Q: The target is a DUF2922 domain-containing protein from Clostridia, possibly just one domain of it: MKVLEMIFTNQQGKNVTIRVREPKEGLTKAEVDAVMNLIVTKNIFTSNGGDLVAVKGSRIVDRIVTEF

The starting binder is a nanobody, numbered sequentially: QVQLQESGGGLVQAGGSLRLSCAASAASSDVFLMGWYRQAPGKERAAAAAAFDSGGTLAADSVKGRFTISRDNAKNTVYLQMNSLKPEDTAVYYCAAIVIRNRVNLYWGQGTQVTVSS

Predicted complex (target, then binder):
């Protein structure tokens, strides 16, 4: 299962991660960057520590579990 | 060009419920995020809740437990179930969508009024 993690900094300087499960195939870094910039510049979300003020980074996390 | 059609606003007594809906005219696979913002008189517009195309949701702390967002990708429609409404929930509620095609664009609806009386 893949999860897109979009990492921001809030007004208190703390990291805030927005997680999207099973992002669509073909999602590019450029598209994710553009989404994250919109989230910051348009104040689409806020946190307990204030508005999201900067993009910190993003990643796809793909967890594979093998049971014995 | 994406059109957002909002409905469901109105007047309700405190403790009551309303359900908002918003349909987008874009293909559902292109609509990365749909959500609801609200703006009370004299205040800044603030996010209430949002739903991603893959099913994840976010909600503001002020509405957690009272508002539930859901998304029907087949209809490209997002719903906001608002329960236990309080007078401070009075605002214009705007639908918003982030659409990813060749570009990433943000679209806004025209807003629907929600008024909660005591």
């Amino acid at each position: 299962m893949k999860v897109l993690e979009m990492i921001f900094t809030n007004q208190q300087g703390k990291n805030v991660t927005i997680r999207v499960r099973e992002p669509k195939e073909g999602l590019t870094k450029a598209e994710v960057d553009a989404v994250m910039n919109l989230i910051v510049t348009k104040n689409i979300f806020t946190s307990n520590g204030g508005d999201l003020v900067a993009v910190k980074g993003s990643r796809i996390v793909d967890r594979i579990v093998t049971e014995f | 060009q994406v059109q957002l059609q909002e409905s469901g606003g109105g007047l309700v007594q405190a403790g009551g419920s309303l359900r908002l809906s918003c349909a987008a005219s874009a293909a559902s696979s292109d609509v990365f995020l749909m959500g609801w913002y609200r703006q009370a008189p004299g205040k800044e517009r603030a996010a209430a809740a949002a739903a991603f195309d893959s099913g994840g949701t976010l909600a503001a702390d002020s509405v957690k437990g009272r508002f539930t967002i859901s998304r029907d990708n087949a209809k490209n429609t997002v719903y906001l179930q608002m329960n236990s409404l309080k007078p401070e929930d009075t605002a214009v509620y705007y639908c918003a969508a982030i659409v990813i095609r060749n570009r990433v664009n943000l679209y806004w609806g025209q807003g629907t009024q929600v008024t909660v009386s005591s």

A: Every structure and binding outcome here is a computed prediction, not an experimental measurement.

Q: What's the verdict on glycine in place of both Ser54 and Leu106 in the binder?

A: Unfavourable, with weaker predicted binding. Ser54 in CDR2 gives up a hydrogen bond to the target's Arg21 backbone, and position 106 in CDR3 no longer packs against the target's Leu38, Lys42 and Ile44. The binder's Tyr37 also loses its hydrogen bond to Ile44, and its Ile98 loses contact there. Either mutation could be responsible.

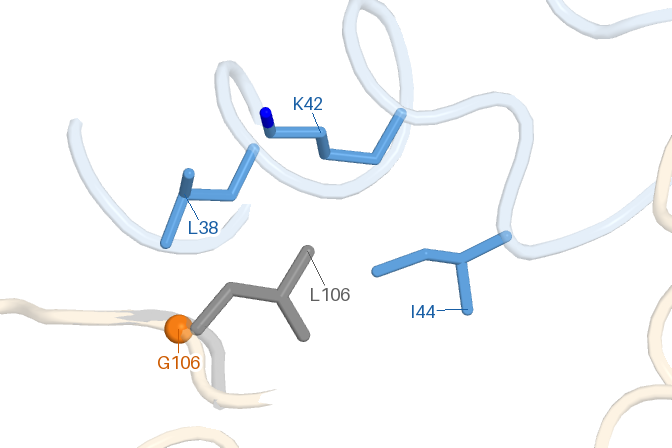
Glycine in place of Leu106 near Leu38, Lys42 and Ile44, with the old side chain gray, the new residue orange and target residues blue. Dashes in these pictures mark polar contacts in a single prediction; the description keeps to bonds found in a majority of the models.

Q: With tyrosine in place of Ala50, would predicted binding be weaker than the parent's, or stronger?

A: Probably neither; the predictions are roughly equal. This CDR2 position already touches the target's Phe45. Tyrosine adds packing against Ile44 and a hydrogen bond to its backbone, to no evident benefit, so the parent stays.

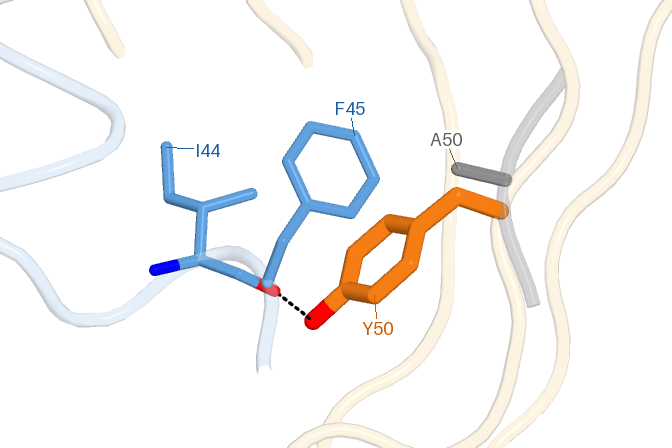
Tyrosine in place of Ala50, beside the target's Ile44 and Phe45.

Q: Are threonine in place of Phe32 and tyrosine in place of Phe52 predicted to strengthen or weaken binding?

A: Predicted to weaken it greatly, leaving no reliable pose. In the parent, Phe32 in CDR1 lies against the target's Met6, Val20 and Val35, and Phe52 in CDR2 against Ile18 and Val20. Shrinking one side chain and adding a hydroxyl to the other may both suit this greasy surface poorly.

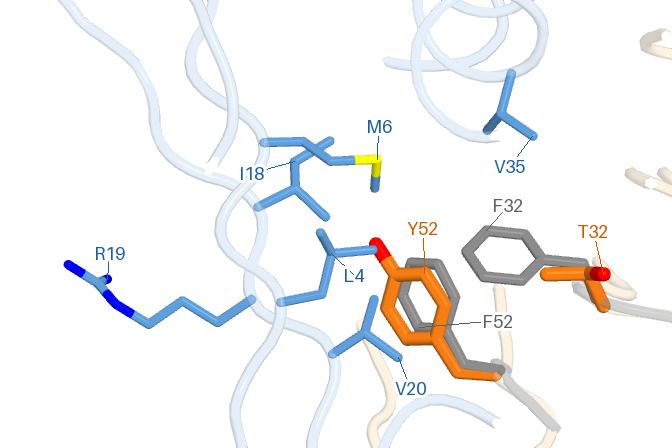
Threonine in place of Phe32 and tyrosine in place of Phe52, overlaid on the parent's pose near the target's Met6, Ile18, Val20 and Val35.

Q: Threonine in place of Ser29 and isoleucine in place of Leu58: keep or toss?

A: Either, as predicted binding is unaffected; the parent stays. Position 29 in CDR1 goes from grazing the target's Lys24 to hydrogen bonding with it through the binder's backbone. In CDR2, isoleucine meets the target's Phe45 as leucine does.

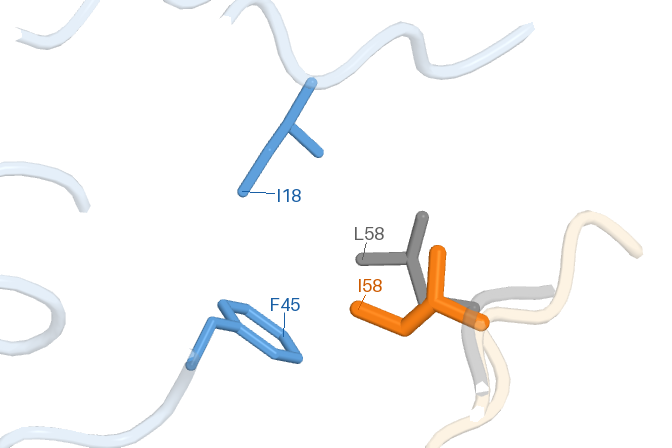
Isoleucine in place of Leu58, near the target's Ile18 and Phe45.

Q: What's the verdict on valine in place of Leu106?

A: Unfavourable: modelled binding weakens. Valine keeps the target's Leu38 but loses Lys42 and Ile44, and the binder's Tyr37 loses its hydrogen bond to Ile44. Valine is apparently too short to span this patch.

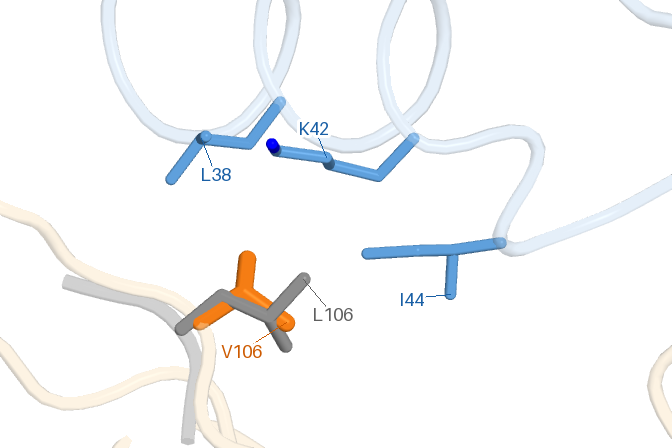
Valine in place of Leu106, with the target's Leu38, Lys42 and Ile44.

Q: Would tyrosine in place of both Leu33 and Ala50 make predicted binding weaker or stronger?

A: Stronger, by prediction, and this becomes the parent. Both positions still contact the target's Phe45, now with aromatic rings. The binder's Ser54 gains packing against Glu22 and its Ile98 against Leu38, while its Leu58 leaves Phe45 and its Val104 leaves Glu31. Since Tyr50 alone is neutral, the gain probably comes from Tyr33 in CDR1 or from the pairing.

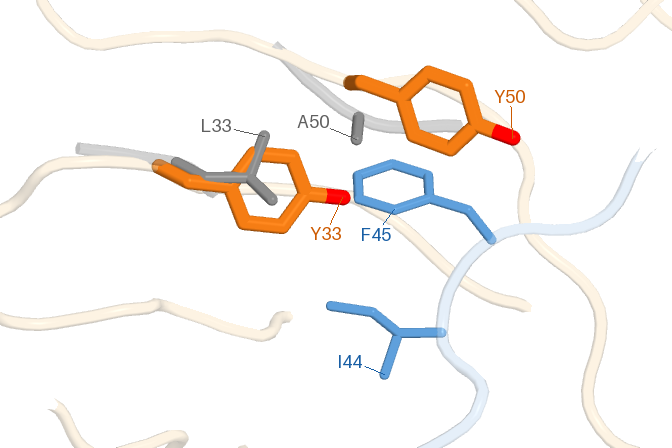
Tyrosine in place of Leu33 and Ala50, around the target's Ile44 and Phe45.

Q: Are valine in place of Asn105 and proline in place of Leu106 predicted to strengthen or weaken binding?

A: Predicted to weaken it sharply. Position 105 loses its faint touch on the target's Leu38, and proline reaches Leu38 but not Lys42 or Ile44. Proline may also distort CDR3, though the two mutations' effects can't be separated.

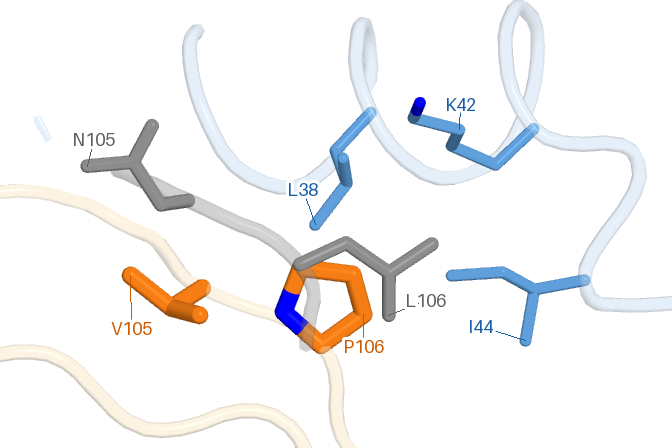
Valine in place of Asn105 and proline in place of Leu106, near the target's Leu38, Lys42 and Ile44.

Q: Arginine in place of Ser54: keep or toss?

A: Either; expected binding holds, and the parent stays. Serine hydrogen bonds to the target's backbone at Arg21 and Glu22, whereas arginine only skims Arg19 through Glu22. Those bonds seem dispensable.

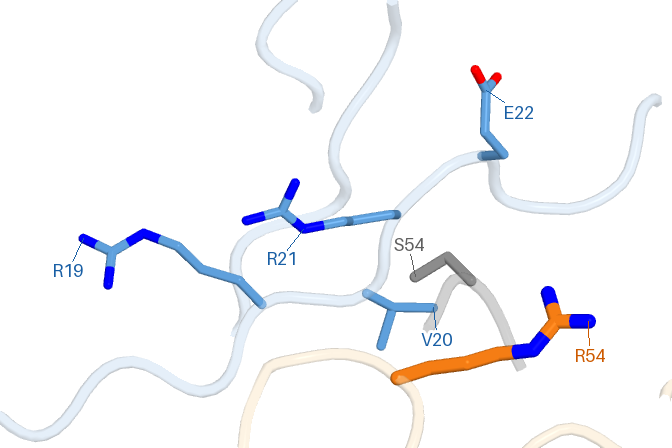
Arginine in place of Ser54 by the target's Arg19 through Glu22, with the parent overlaid on the new pose.

Q: What's the verdict on aspartate in place of Tyr50 and proline in place of Val104?

A: Neutral in the predictions, so neither is carried forward. Aspartate drops the contact with the target's Phe45, while proline in CDR3 keeps valine's nonpolar contacts with Ala34 and Val35. The binder's Ser54 and Ile98 lose contacts too, so the interface doesn't explain why the outcome holds.

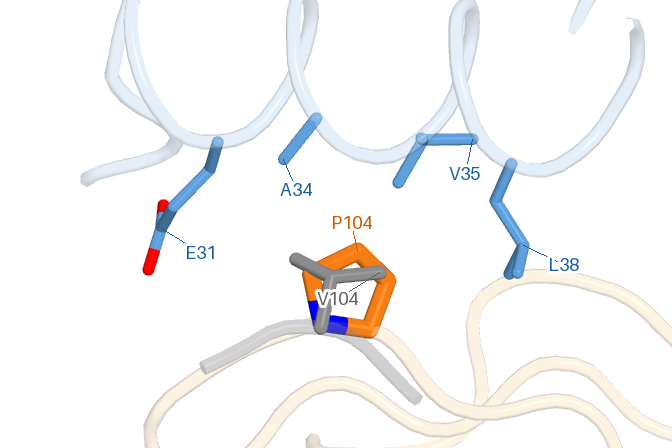
Proline in place of Val104, facing the target's Ala34 and Val35.

Q: With leucine in place of Tyr33 and alanine in place of Val104, would modelled binding be weaker or stronger?

A: Weaker, the predictions suggest. Leucine still meets the target's Phe45, and alanine still meets Ala34 and Val35. Smaller side chains may cover these surfaces less fully, but the contacts single out neither mutation.

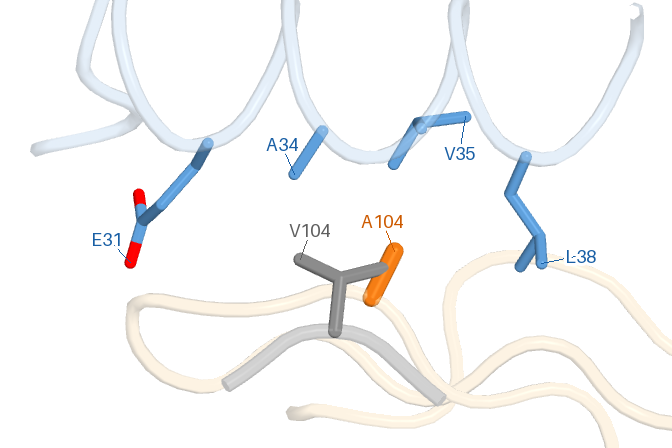
Alanine in place of Val104, facing the target's Ala34 and Val35.

Q: Is proline in place of Gly55 predicted to strengthen or weaken binding?

A: Predicted to strengthen it, making this the parent. Neither residue steadily touches the target, and the neighbouring Ser54 loses its packing against the target's Glu22, so contacts don't explain the gain. Proline may stiffen CDR2 in a useful shape.

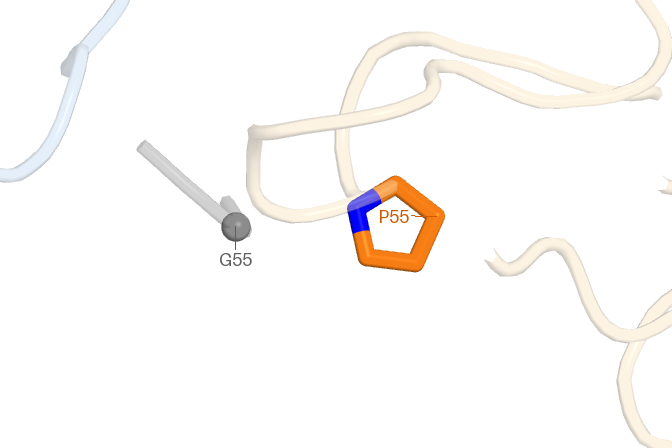
Proline in place of Gly55, with the parent overlaid on the new pose and no target residue close enough to draw.

Q: Asparagine in place of Asp30 and proline in place of Ile98: keep or toss?

A: Toss; predicted binding is far worse, with no trustworthy pose. Asp30 in CDR1 has no lasting target contact, whereas Ile98 in CDR3 nestles against the target's Val35, Leu38 and Ile44. That makes proline the likelier cause, though it isn't tried alone.

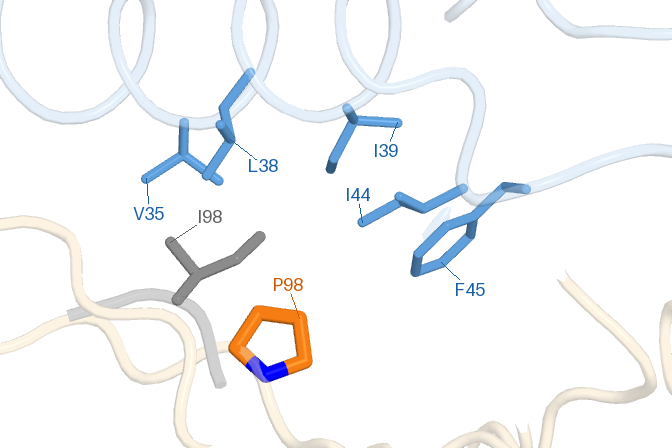
Proline in place of Ile98, near the target's Val35, Leu38 and Ile44.

Q: What's the verdict on glutamine in place of Tyr50 and glutamate in place of Val104?

A: Very unfavourable, with much weaker predicted binding. Glutamine keeps the target's Phe45 and adds a hydrogen bond to the Ile44 backbone, but glutamate loses Ala34 and Val35. Position 50 accepts aspartate in an earlier design, so suspicion falls on placing a charge against that nonpolar stretch of helix.

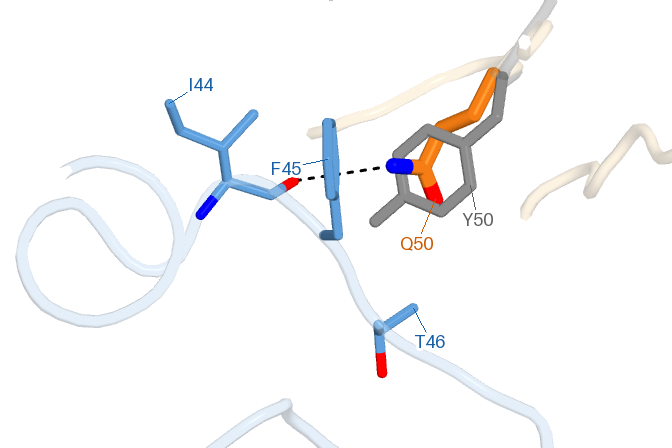
Glutamine in place of Tyr50 by the target's Ile44, Phe45 and Thr46, with the parent overlaid on the new pose.

Q: Would glutamine in place of Val31 and leucine in place of Phe32 leave computed binding weaker or stronger?

A: Far weaker, by prediction, and the pose becomes uncertain. Val31 makes no consistent target contact, but Phe32 covers the target's Leu4, Met6, Val20 and Val35. Leucine may underfill that site, and glutamine might disturb CDR1.

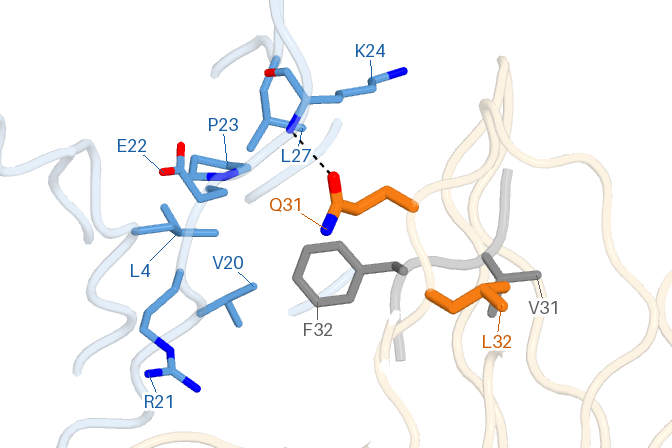
Glutamine in place of Val31 and leucine in place of Phe32, near the target's Leu4, Val20, Lys24 and Leu27.

Q: Is glutamine in place of Leu106 predicted to strengthen or weaken binding?

A: Predicted to weaken it greatly. Glutamine reaches the same target residues as leucine: Leu38, Lys42 and Ile44. Reach is evidently not enough, and a polar amide probably sits badly on this largely hydrophobic patch.

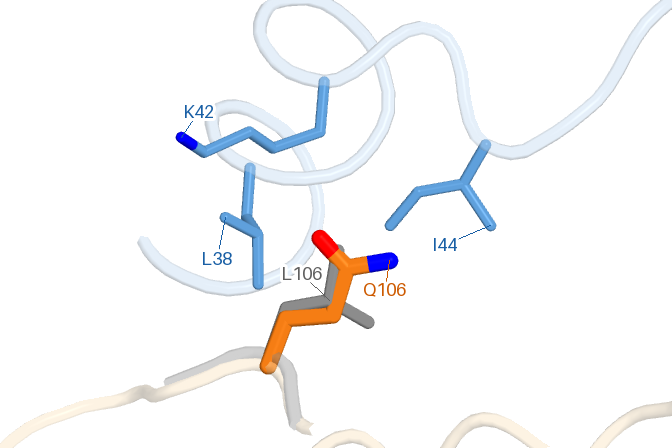
Glutamine in place of Leu106, against the target's Leu38, Lys42 and Ile44.

Q: Leucine in place of Phe32 and alanine in place of Tyr50: keep or toss?

A: Toss; computed binding worsens. Leucine holds the target's Val20 and Val35 but misses Leu4 and Met6, and alanine loses Phe45. The binder's Ile98 picks up Ile39, which doesn't compensate. This fits a preference for phenylalanine at 32, though both mutations may contribute.

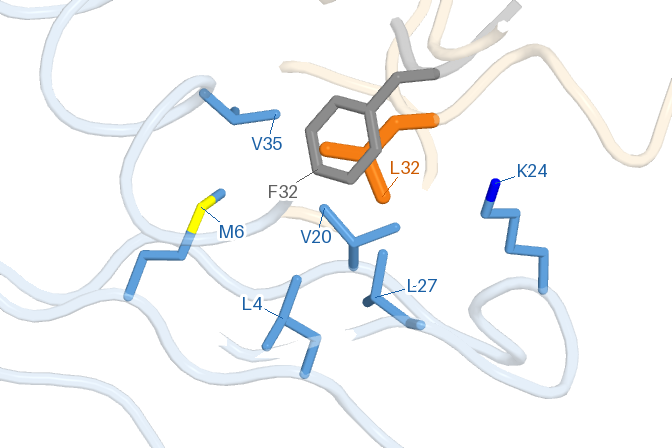
Leucine in place of Phe32, near the target's Leu4, Met6, Val20 and Val35.

Q: What's the verdict on glycine in place of Asp53?

A: Neutral: predicted binding is about the same, and the parent stays. This CDR2 aspartate only brushes the target's Arg19, so there seems little to lose.

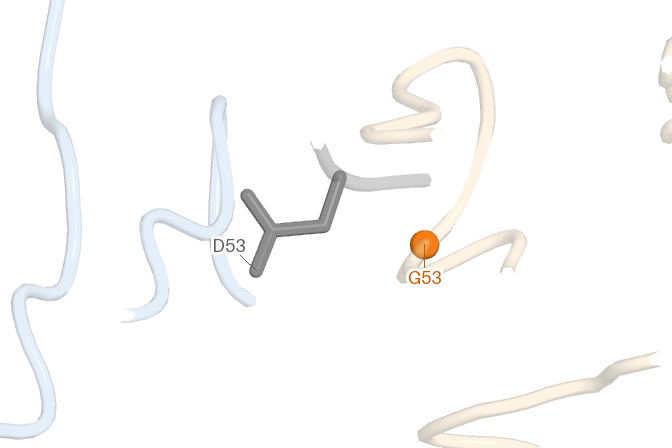
Glycine in place of Asp53, with the parent overlaid on the new pose and no target residue close enough to draw.

Q: With glycine in place of Asp53 and leucine in place of Gly56, would predicted binding be weaker or stronger?

A: Stronger, the predictions suggest, and both are kept. Neither new residue steadily contacts the target, but the binder's Phe52 gains Met6 and Ile39, while its Tyr33 loses Phe45 and its Ile98 loses Ile44. Gly53 alone is neutral, so Leu56 or the combination may reshape CDR2 and seat Phe52 better.

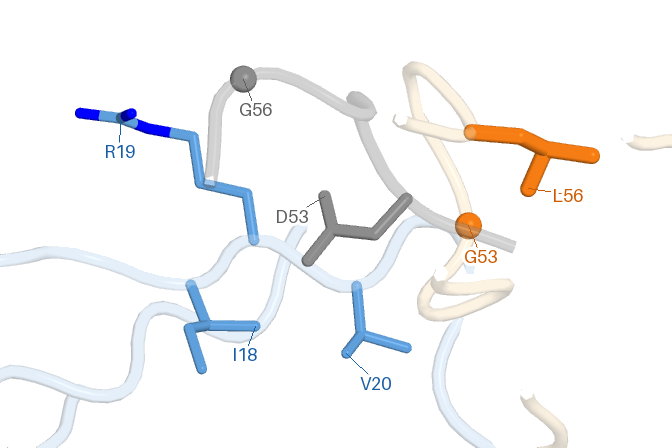
Glycine in place of Asp53 and leucine in place of Gly56, with the target's Ile18, Arg19 and Val20.

Q: Which design is best overall?

A: That last one, carrying Tyr33, Tyr50, Gly53, Pro55 and Leu56. It has a confidently modelled interface and far better predicted binding than the start: QVQLQESGGGLVQAGGSLRLSCAASAASSDVFYMGWYRQAPGKERAAAAYAFGSPLTLAADSVKGRFTISRDNAKNTVYLQMNSLKPEDTAVYYCAAIVIRNRVNLYWGQGTQVTVSS

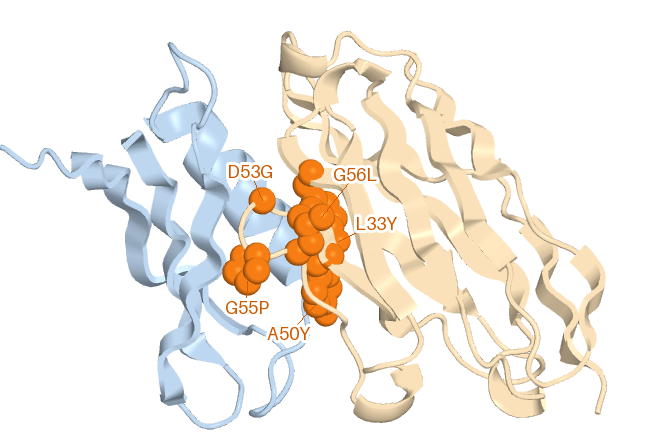
The final complex, with the target pale blue, the binder pale orange and side chains that differ from the start as orange spheres.

Q: What does this target want from a binder?

A: The predictions favour broad hydrophobic coverage. The binder's Phe32 covers the target's Leu4, Met6, Val20 and Val35, and its Phe52 spans Met6, Ile18, Val20, Ile39 and Phe45. In CDR3, nonpolar Ile98, Ile100 and Val104 gather around the target's Val35, while position 106 needs leucine's length and greasiness for Leu38, Lys42 and Ile44.

Tyrosines at binder positions 33 and 50 are favoured together by the target's Ile44–Thr46 loop, where framework Tyr37 bonds to the backbone, though 50 is fairly tolerant. Pro55, and Leu56 alongside Gly53, seem to help through loop shape.

The predictions disfavour shorter or polar residues at 106 and, with less certainty because the mutations come in pairs, smaller residues at 32, proline at 98 and glutamate at 104. Extra hydrogen bonds alone bring no clear predicted gain.